Designing a minibinder against a HIT domain protein

The target is a HIT (histidine triad) domain-containing protein from Bacillales, and the sequence used may be just one domain of it.

Target sequence: MEQVEKCLICEKHRLVNHDAFLYKSNYWFLYAGPFDSQVLGYIYLEPIRHVEEWQSFSAEELEEMTIILPMLEKVLRKISKLERLYTVTISEAVRHLHIHLIPRYQNQEKKGIALIEQATQQKPDAIEFDHSSYYEFVSHLKREIAVEYSLVEGKSS

The starting binder, an 80-residue helical protein: NDEARREFLRLARIYLEAKNRSDSEDGPEYLKYSDYQLDKAEDILTEIREILKENKIEDEDVKDKVDRLAGRFLMIFIPI

Modelled complex:
């Protein structure tokens, strides 16, 4: 009975190799969202520590999140036609708190709740890009996050 | 490789719990997974099991393959 309470996100964090890995800061992991969501630039922002409630974060964890969120928006706007960055936190099936960052691009017809449902439930209407394009975007995003985070960290130190 | 076998068993339990929740008439729909997602997860488990059955060699290549498959498996179930 107790064995089924193991955290999926903690398990993912222990993996040495993960094709969707983007970045690890002092307190947060960043992963690209899955191919089946069909949203380029979808990001999971996950605390390294198993935290289930906003009130349980340390000040240092929260301060770093305030740096990371604007940085990610800047990166996505730099490499794409970003118009809105949705932030969604539910964490019901997986209690380890995680933030879905779901970009909505200029001239994109699917918006709001419909886009959030597509992304989080991995139920796209159609396949708009192949795996090669997905991994190219993930690689580009990974490089740009590393560059931009080093600039932000230099300012805050 | 005992660590990889234990990992496989952990993923199998995760799959069974997800399937049971999704097959249940109880609970909110947004916590349920489609047959497509569950089938993909099962296929990944099968692939891991085959790797573990065929390899008696304890090397980095087996761990790398299992890790990458585990990563794809876990991403199926984390979006909620």
């Amino acid at each position: 009975m107790e064995q089924v309470e193991k955290c999926l996100i903690c398990e993912k964090h222990r993996l040495v190799n993960h094709d969707a890995f983007l970045y690890k800061s002092n307190y947060w992991f960043l992963y690209a969202g899955p191919f089946d969501s069909q949203v380029l630039g979808y990001i999971y922002l996950e605390p390294i520590r198993h935290v289930e409630e906003w009130q349980s974060f340390s000040a240092e964890e929260l301060e770093e999140m305030t740096i990371i969120l604007p940085m990610l928006e800047k990166v996505l706007r730099k490499i794409s036609k970003l118009e809105r960055l949705y932030t969604v936190t539910i964490s019901e099936a997986v209690r380890h708190l995680h933030i879905h960052l779901i970009p909505r691009y200029q001239n994109q017809e699917k918006k709001g709740i419909a886009l959030i449902e597509q992304a989080t439930q991995q139920k796209p209407d159609a396949i708009e890009f192949d795996h090669s394009s997905y991994y190219e975007f993930v690689s580009h995003l990974k490089r740009e996050i590393a560059v931009e985070y080093s600039l932000v960290e230099g300012k805050s130190s | 490789n005992d660590e990889a076998r234990r990992e496989f068993l952990r993923l199998a339990r995760i799959y069974l719990e997800a399937k049971n929740r999704s097959d249940s008439e109880d609970g909110p729909e947004y916590l349920k997974y489609s047959d497509y997602q569950l089938d993909k997860a099962e296929d990944i488990l099968t692939e891991i099991r085959e790797i573990l059955k065929e390899n008696k060699i304890e090397d980095e290549d087996v761990k790398d393959k299992v890790d990458r498959l585990a990563g794809r498996f876990l991403m199926i179930f984390i979006p909620i």

The site on the target includes a helical stretch around Leu8, Glu11 and Lys12, a loop from Leu15 to Asp19, and a surface around Tyr44, Ala93 and His100. The binder meets it mostly with its third helix and tail. All structures and binding effects here are model predictions, so experiments might show something different. Every swap is in the binder, and each mutant is made from, and compared with, the best design so far.

1. Does predicted binding survive Ile14 to Trp and Ala70 to Gln intact? Result: Yes, it is about the same. Trp14 rests against target Leu8 as isoleucine does, and Gln70 takes over alanine's contact with target Leu15. The larger side chains find no new partners, although the backbone of binder Ile80 adds a hydrogen bond to target Ala93. The starting design stays.

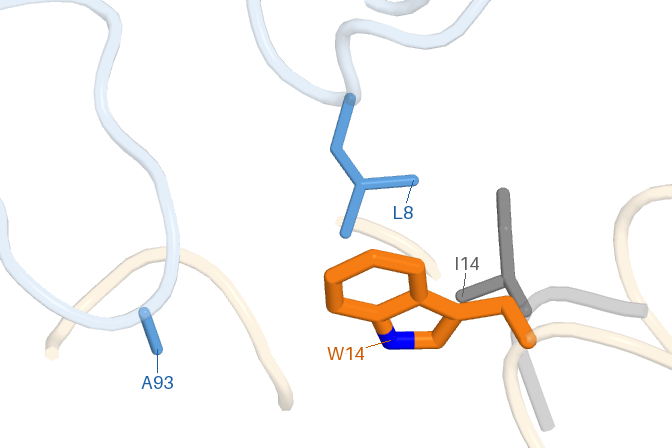
Ile14 to Trp with target Leu8 and Ala93; in all close-ups the old side chain is gray, the new one orange and the target's residues blue. In every panel, a dashed line is a polar contact in that particular model; only those that persist from model to model count as bonds in the text.

2. Briefly: Glu7 to Leu, Glu17 to Phe, Asp64 to Gly, and predicted binding? Result: It improves, and all three swaps are carried forward. Glu7, in the first helix, sits near the like charge of target Glu11; leucine removes that probable repulsion and leans on target Leu15. Neither residue at position 17 holds a contact, and Gly64 gives up a hydrogen bond to target Asn17, whose backbone now bonds to that of binder Arg68. Charge relief is a plausible cause, but it is not isolated.

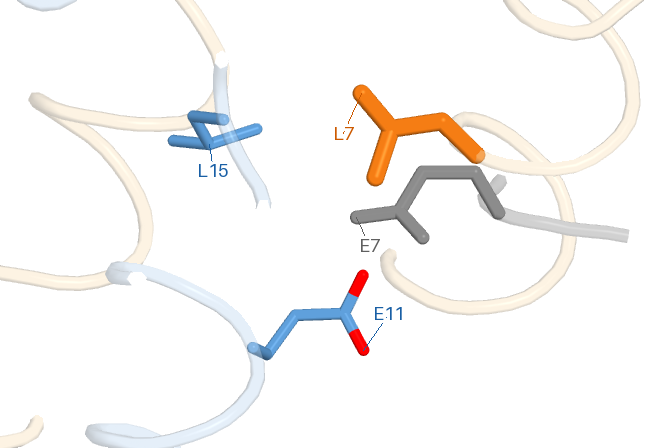
Glu7 to Leu, with target Glu11 and Leu15.

3. Should Phe17 to Gln with Asp67 to Lys be considered a gain-of-binding mutant? Result: No, it loses predicted binding and is set aside. Position 17 has no lasting contact either way. Asp67, in the third helix, accepts hydrogen bonds from the backbone of target Val16 and Asn17. Lysine cannot accept them and only grazes that loop, which probably explains the loss.

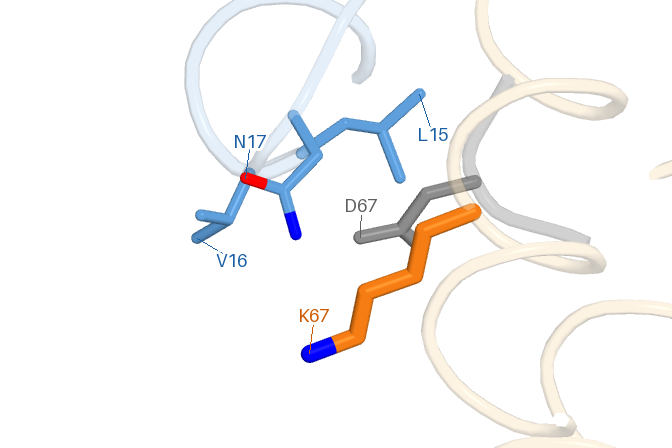
Asp67 to Lys, with target Leu15, Val16 and Asn17.

4. Is predicted binding impaired by Leu31 to Phe and Asp67 to Tyr? Result: Yes, severely, and both swaps are dropped. The mutant cannot be placed reliably on the target, so its contacts are unknown. Leu31, in a binder loop, had rested on target Ala93. A bulky ring replacing Asp67 seems a poor match for the target's backbone, though Phe31 may contribute.

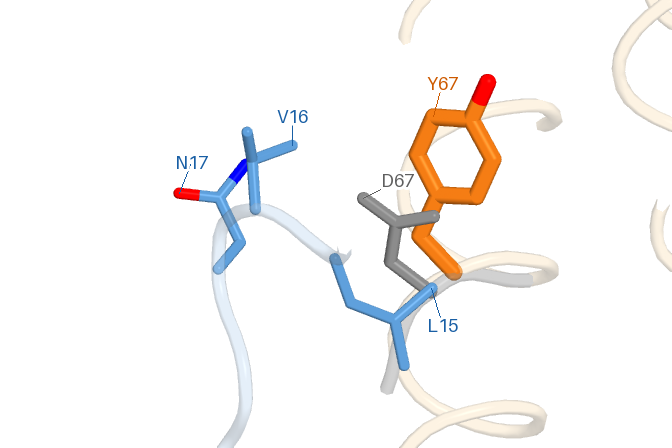
Asp67 to Tyr, with target Leu15, Val16 and Asn17.

5. Does predicted binding come through Ile14 to Met, Tyr30 to Lys and Met75 to Gln intact? Result: No, it weakens, and none is kept. Met14 reaches beyond target Leu8 to Lys6 and Glu11, while Lys30 loses tyrosine's contact with target Glu92. Gln75 hydrogen-bonds to target Lys12 and the Ala32 backbone, but abandons methionine's packing against target Gly33 and Pro34. New hydrogen bonds may not repay lost nonpolar contact.

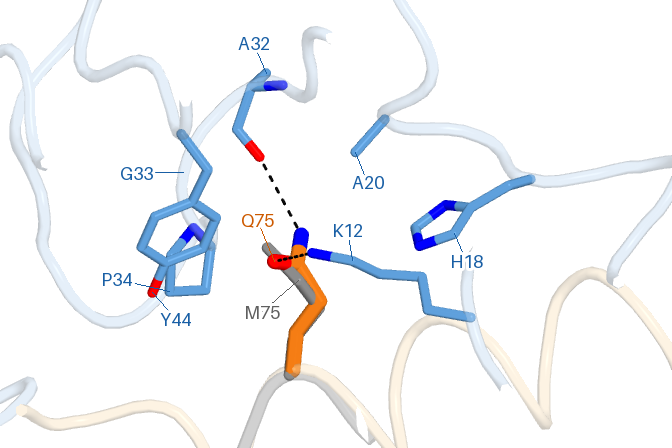
Met75 to Gln, with target residues including Lys12, Ala32, Gly33, Pro34 and Tyr44.

6. What do Arg13 to His, Ala70 to Gln and Phe77 to Tyr do to predicted binding? Result: They impair it badly, leaving no trustworthy bound structure, and are discarded. Before the swaps, Arg13 only brushes target Lys6, Ala70 touches target Leu15, and Phe77 lies against target Leu8. Gln70 is tolerated in the first mutant, so suspicion falls on the other swaps or the combination.

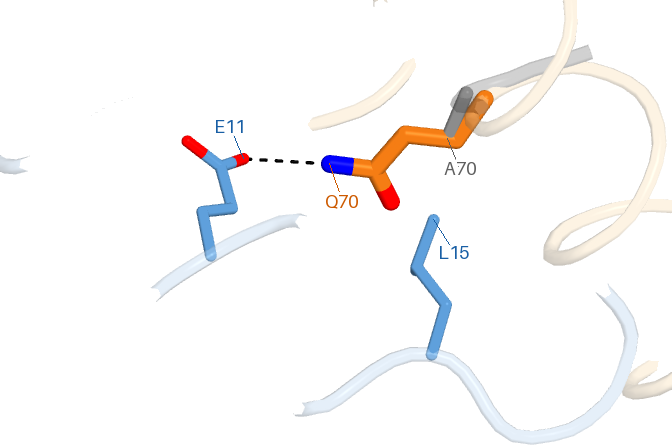
Ala70 to Gln, with target Glu11 and Leu15.

7. Should Arg10 to Leu with Tyr36 to Ser count as a gain-of-binding mutant? Result: No, it is predicted to lose binding, and we leave it behind. Leu10, in the first helix, still touches target Glu11 but forfeits arginine's salt bridge without finding another partner. Ser36, in the second helix, loses tyrosine's faint contact with target Asp36. Either could matter.

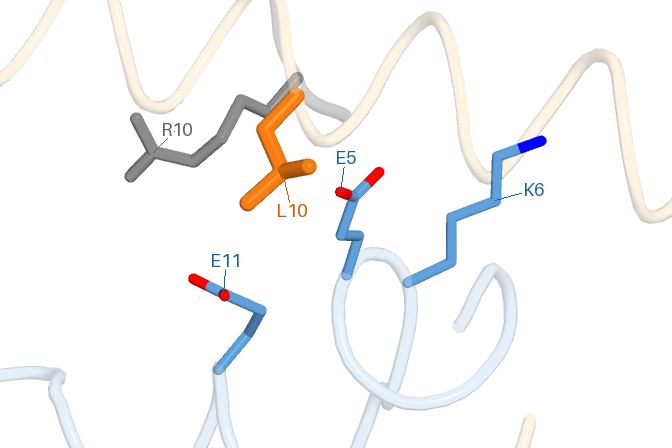
Arg10 to Leu, with target Glu5, Lys6 and Glu11.

8. Is predicted binding impaired by Lys40 to Arg and Asp67 to Glu? Result: No, it is essentially preserved. Arg40 keeps the salt bridge to target Asp36 and adds a hydrogen bond to target Gln122. Glu67 keeps the bonds to the backbone of target Val16 and Asn17, suggesting that the carboxylate matters more than its exact reach. The added contacts bring no clear gain, so the best design so far stands.

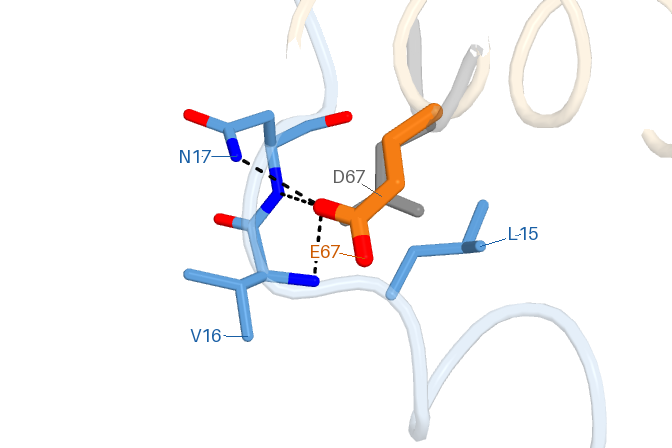
Asp67 to Glu, with target Leu15, Val16 and Asn17.

9. Does predicted binding survive Leu31 to Tyr and Arg68 to Asn intact? Result: No, it weakens, and neither swap stays. Tyr31 touches target Ala93 just as leucine does. In the third helix, Asn68 bonds to the backbone of target His18 and Asp19 but loses arginine's hold on target Asn17. It also removes a positive charge beside the acidic Asp19, which may be costly.

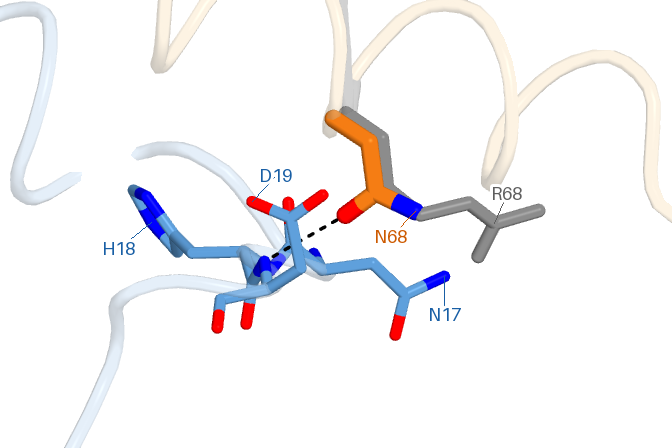
Arg68 to Asn, with target Asn17, His18 and Asp19.

10. Briefly: Arg21 to Ser, Pro79 to Gly, and predicted binding? Result: It improves greatly, and this mutant becomes the best design so far. Position 21 makes no lasting contact before or after. In the tail, Pro79 rests on target Ala93, whereas Gly79 hydrogen-bonds through its backbone to target His100. Binder Tyr30 also settles against target Ala93, and binder Tyr36 bonds to target Asp36. Glycine's flexibility may let the tail seat better, though an indirect effect of Ser21 remains possible.

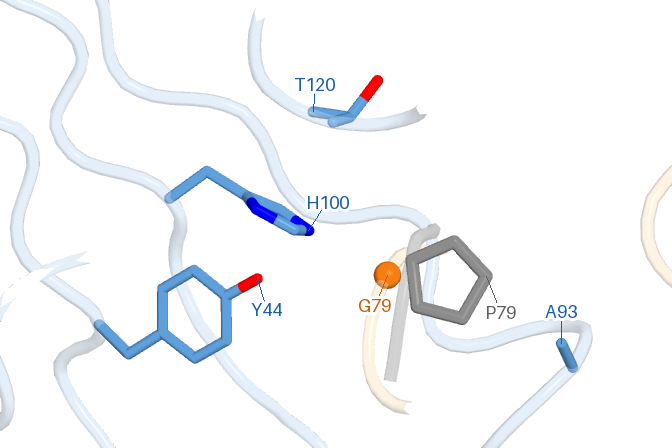
Pro79 to Gly, with target Tyr44, Ala93, His100 and Thr120.

11. Should Asp67 to Gln, Leu74 to Gln and Ile78 to Val together be considered a gain-of-binding mutant? Result: No, predicted binding falls steeply, and all three are rejected. No dependable complex emerges. Leu74 had lain against target Leu8, Glu11 and Lys12, and Ile78 against target Leu8, Ile9, Lys12 and Tyr44. Making one polar and shrinking the other probably weakens this nonpolar cluster, while position 67 also loses its charge.

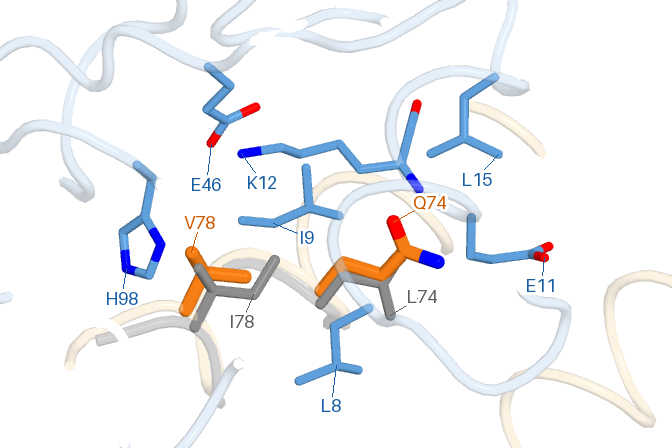
Ile78 to Val and Leu74 to Gln, with target residues including Leu8, Ile9, Glu11 and Lys12.

12. Is predicted binding impaired by Leu74 to Phe, Phe77 to Leu and Ile80 to Met? Result: Yes, and the best design so far is unchanged. Phe74 keeps leucine's partners and adds target Leu15, while position 77 remains only lightly engaged. Met80 trades a backbone bond with target Ala93 for bonds to target His98 and His100, and reaches target Gln121. These contacts do not explain the decline.

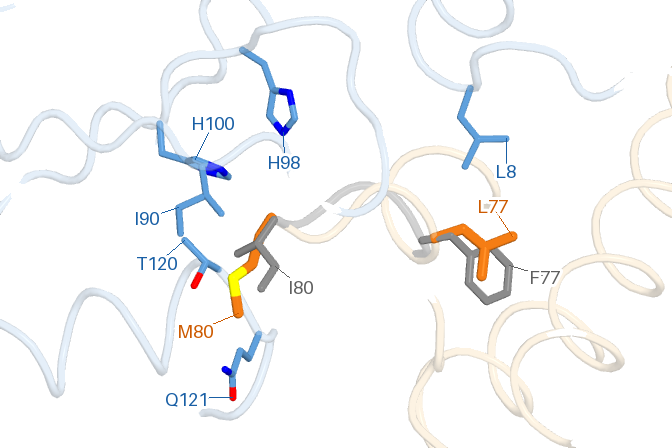
Ile80 to Met and Phe77 to Leu, with target residues including Leu8, Ile90, His98 and His100.

13. Does predicted binding withstand Asp67 to Trp, Ala70 to Ile and Met75 to Val? Result: No, it weakens drastically, with no credible placement on the target, and nothing is kept. Trp67 removes the carboxylate, and Ile70 adds bulk beside target Leu15. Valine is probably too short to fill methionine's place among target Lys12, Gly33, Pro34 and Tyr44. We cannot divide the blame.

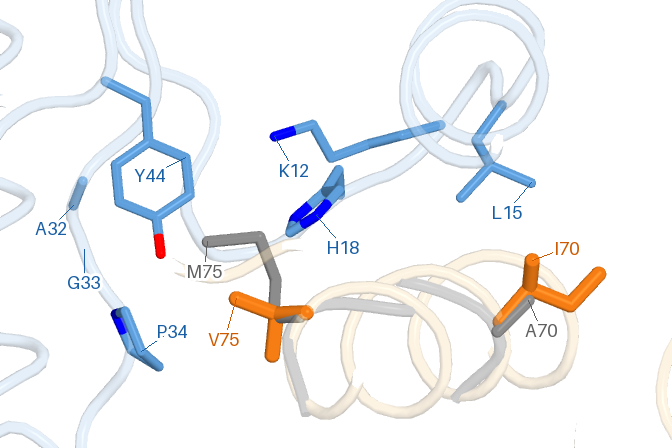
Met75 to Val and Ala70 to Ile, laid onto the earlier design's pose, with target residues including Leu15, Pro34 and Tyr44.

14. What do Tyr30 to Arg, Tyr36 to His and Ile78 to Arg do to predicted binding? Result: They impair it and are not retained. Arg30 loses the hydrogen bond to target Glu92, and His36 lets go of target Asp36. Arg78 gains a salt bridge to target Glu46, but leaves target Leu8 and puts its charge near target Lys12. That looks like a poor exchange for isoleucine's nonpolar fit.

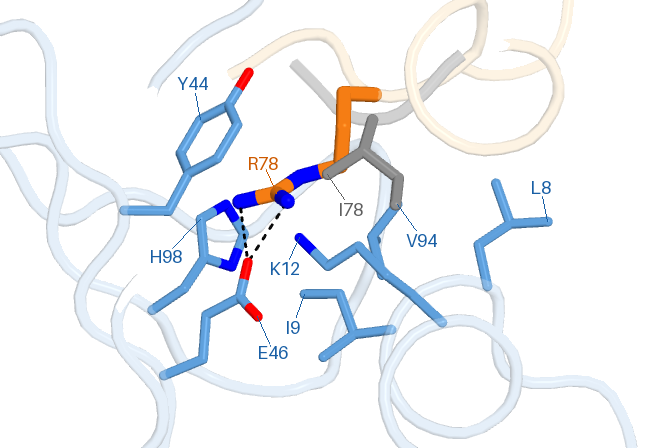
Ile78 to Arg, with target residues including Leu8, Lys12, Tyr44 and Glu46.

15. Should Arg68 to Tyr with Gly71 to Gln be considered a gain-of-binding mutant? Result: No, it loses a great deal of predicted binding and is dropped. Tyr68 touches target Asp19 but no longer Asn17, and binder Arg72 loses its salt bridge to target Asp19. Gln71 presses against target His18, which glycine only skims. The added bulk may crowd the third helix against this loop.

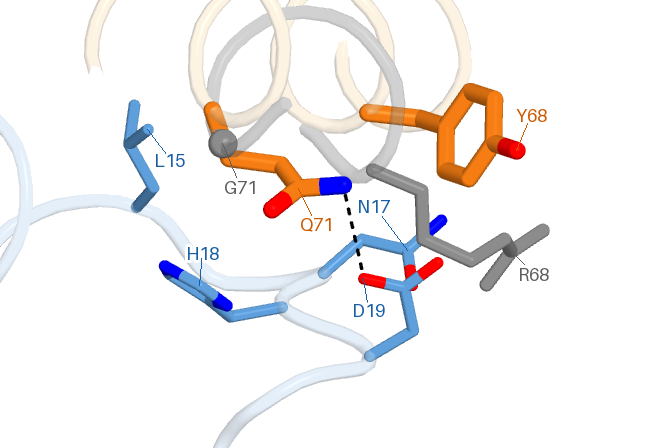
Arg68 to Tyr and Gly71 to Gln, with target Leu15, Asn17, His18 and Asp19.

16. Is predicted binding impaired by Arg10 to Phe and Ile80 to Gln? Result: Not at all; it is enhanced, and both swaps are kept. Phe10 gives up the salt bridge to target Glu11 but spreads across target Val4, Lys6, Leu8 and Glu11, a reach that leucine lacked. Gln80 stays on target Ile90, leaves Thr120, and pairs its backbone with target Glu92 and Ala93. Binder Phe17 now meets target Gln3. The ring's broader contact may drive the gain, though Gln80 could share the credit.

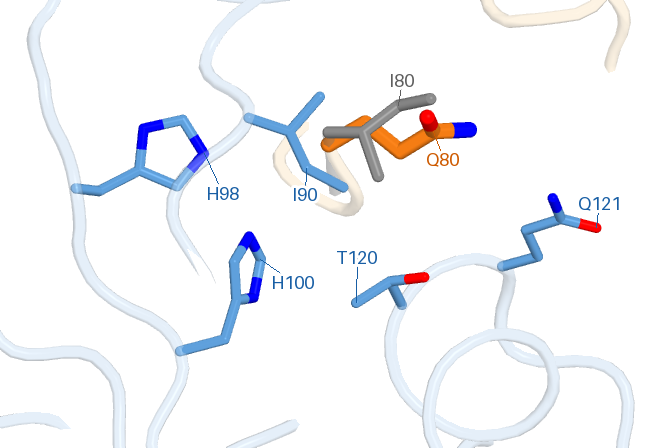
Ile80 to Gln, with target Ile90, His98, His100, Thr120 and Gln121.

This mutant is the best overall, with a confidently modelled interface and far better predicted binding than the start. It carries Glu7 to Leu, Arg10 to Phe, Glu17 to Phe, Arg21 to Ser, Asp64 to Gly, Pro79 to Gly and Ile80 to Gln.

Final sequence: NDEARRLFLFLARIYLFAKNSSDSEDGPEYLKYSDYQLDKAEDILTEIREILKENKIEDEDVKGKVDRLAGRFLMIFIGQ

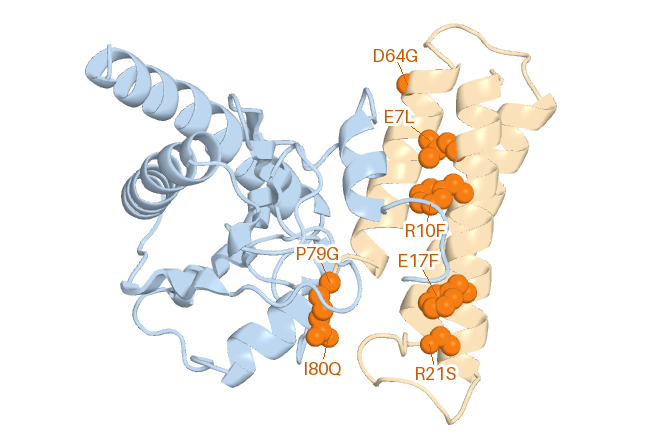
The whole final complex, with the target pale blue, the binder pale orange, and side chains that differ from the start as orange spheres.

So what does this target want? Since swaps always come in groups, each lesson is an inference. The predictions favor nonpolar binder residues Leu74, Met75 and Ile78 over target Leu8, Lys12, Pro34 and Tyr44, with Leu7 and Phe10 extending the cover from the first helix. They favor a carboxylate at binder position 67 facing the backbone around target Val16, and arginines at 68 and 72 near target Asp19. Binder Tyr30 suits target Glu92, while Tyr36 and a positive side chain at 40 suit target Asp36. The favored tail has glycine at 79 and a final residue whose backbone pairs with the target around Ala93.

The predictions argue against an acid at binder position 7, basic, aromatic or uncharged replacements at 67, bulk at 71, and polar or shortened side chains at 74, 75 and 78, even where these offer a new hydrogen bond or salt bridge.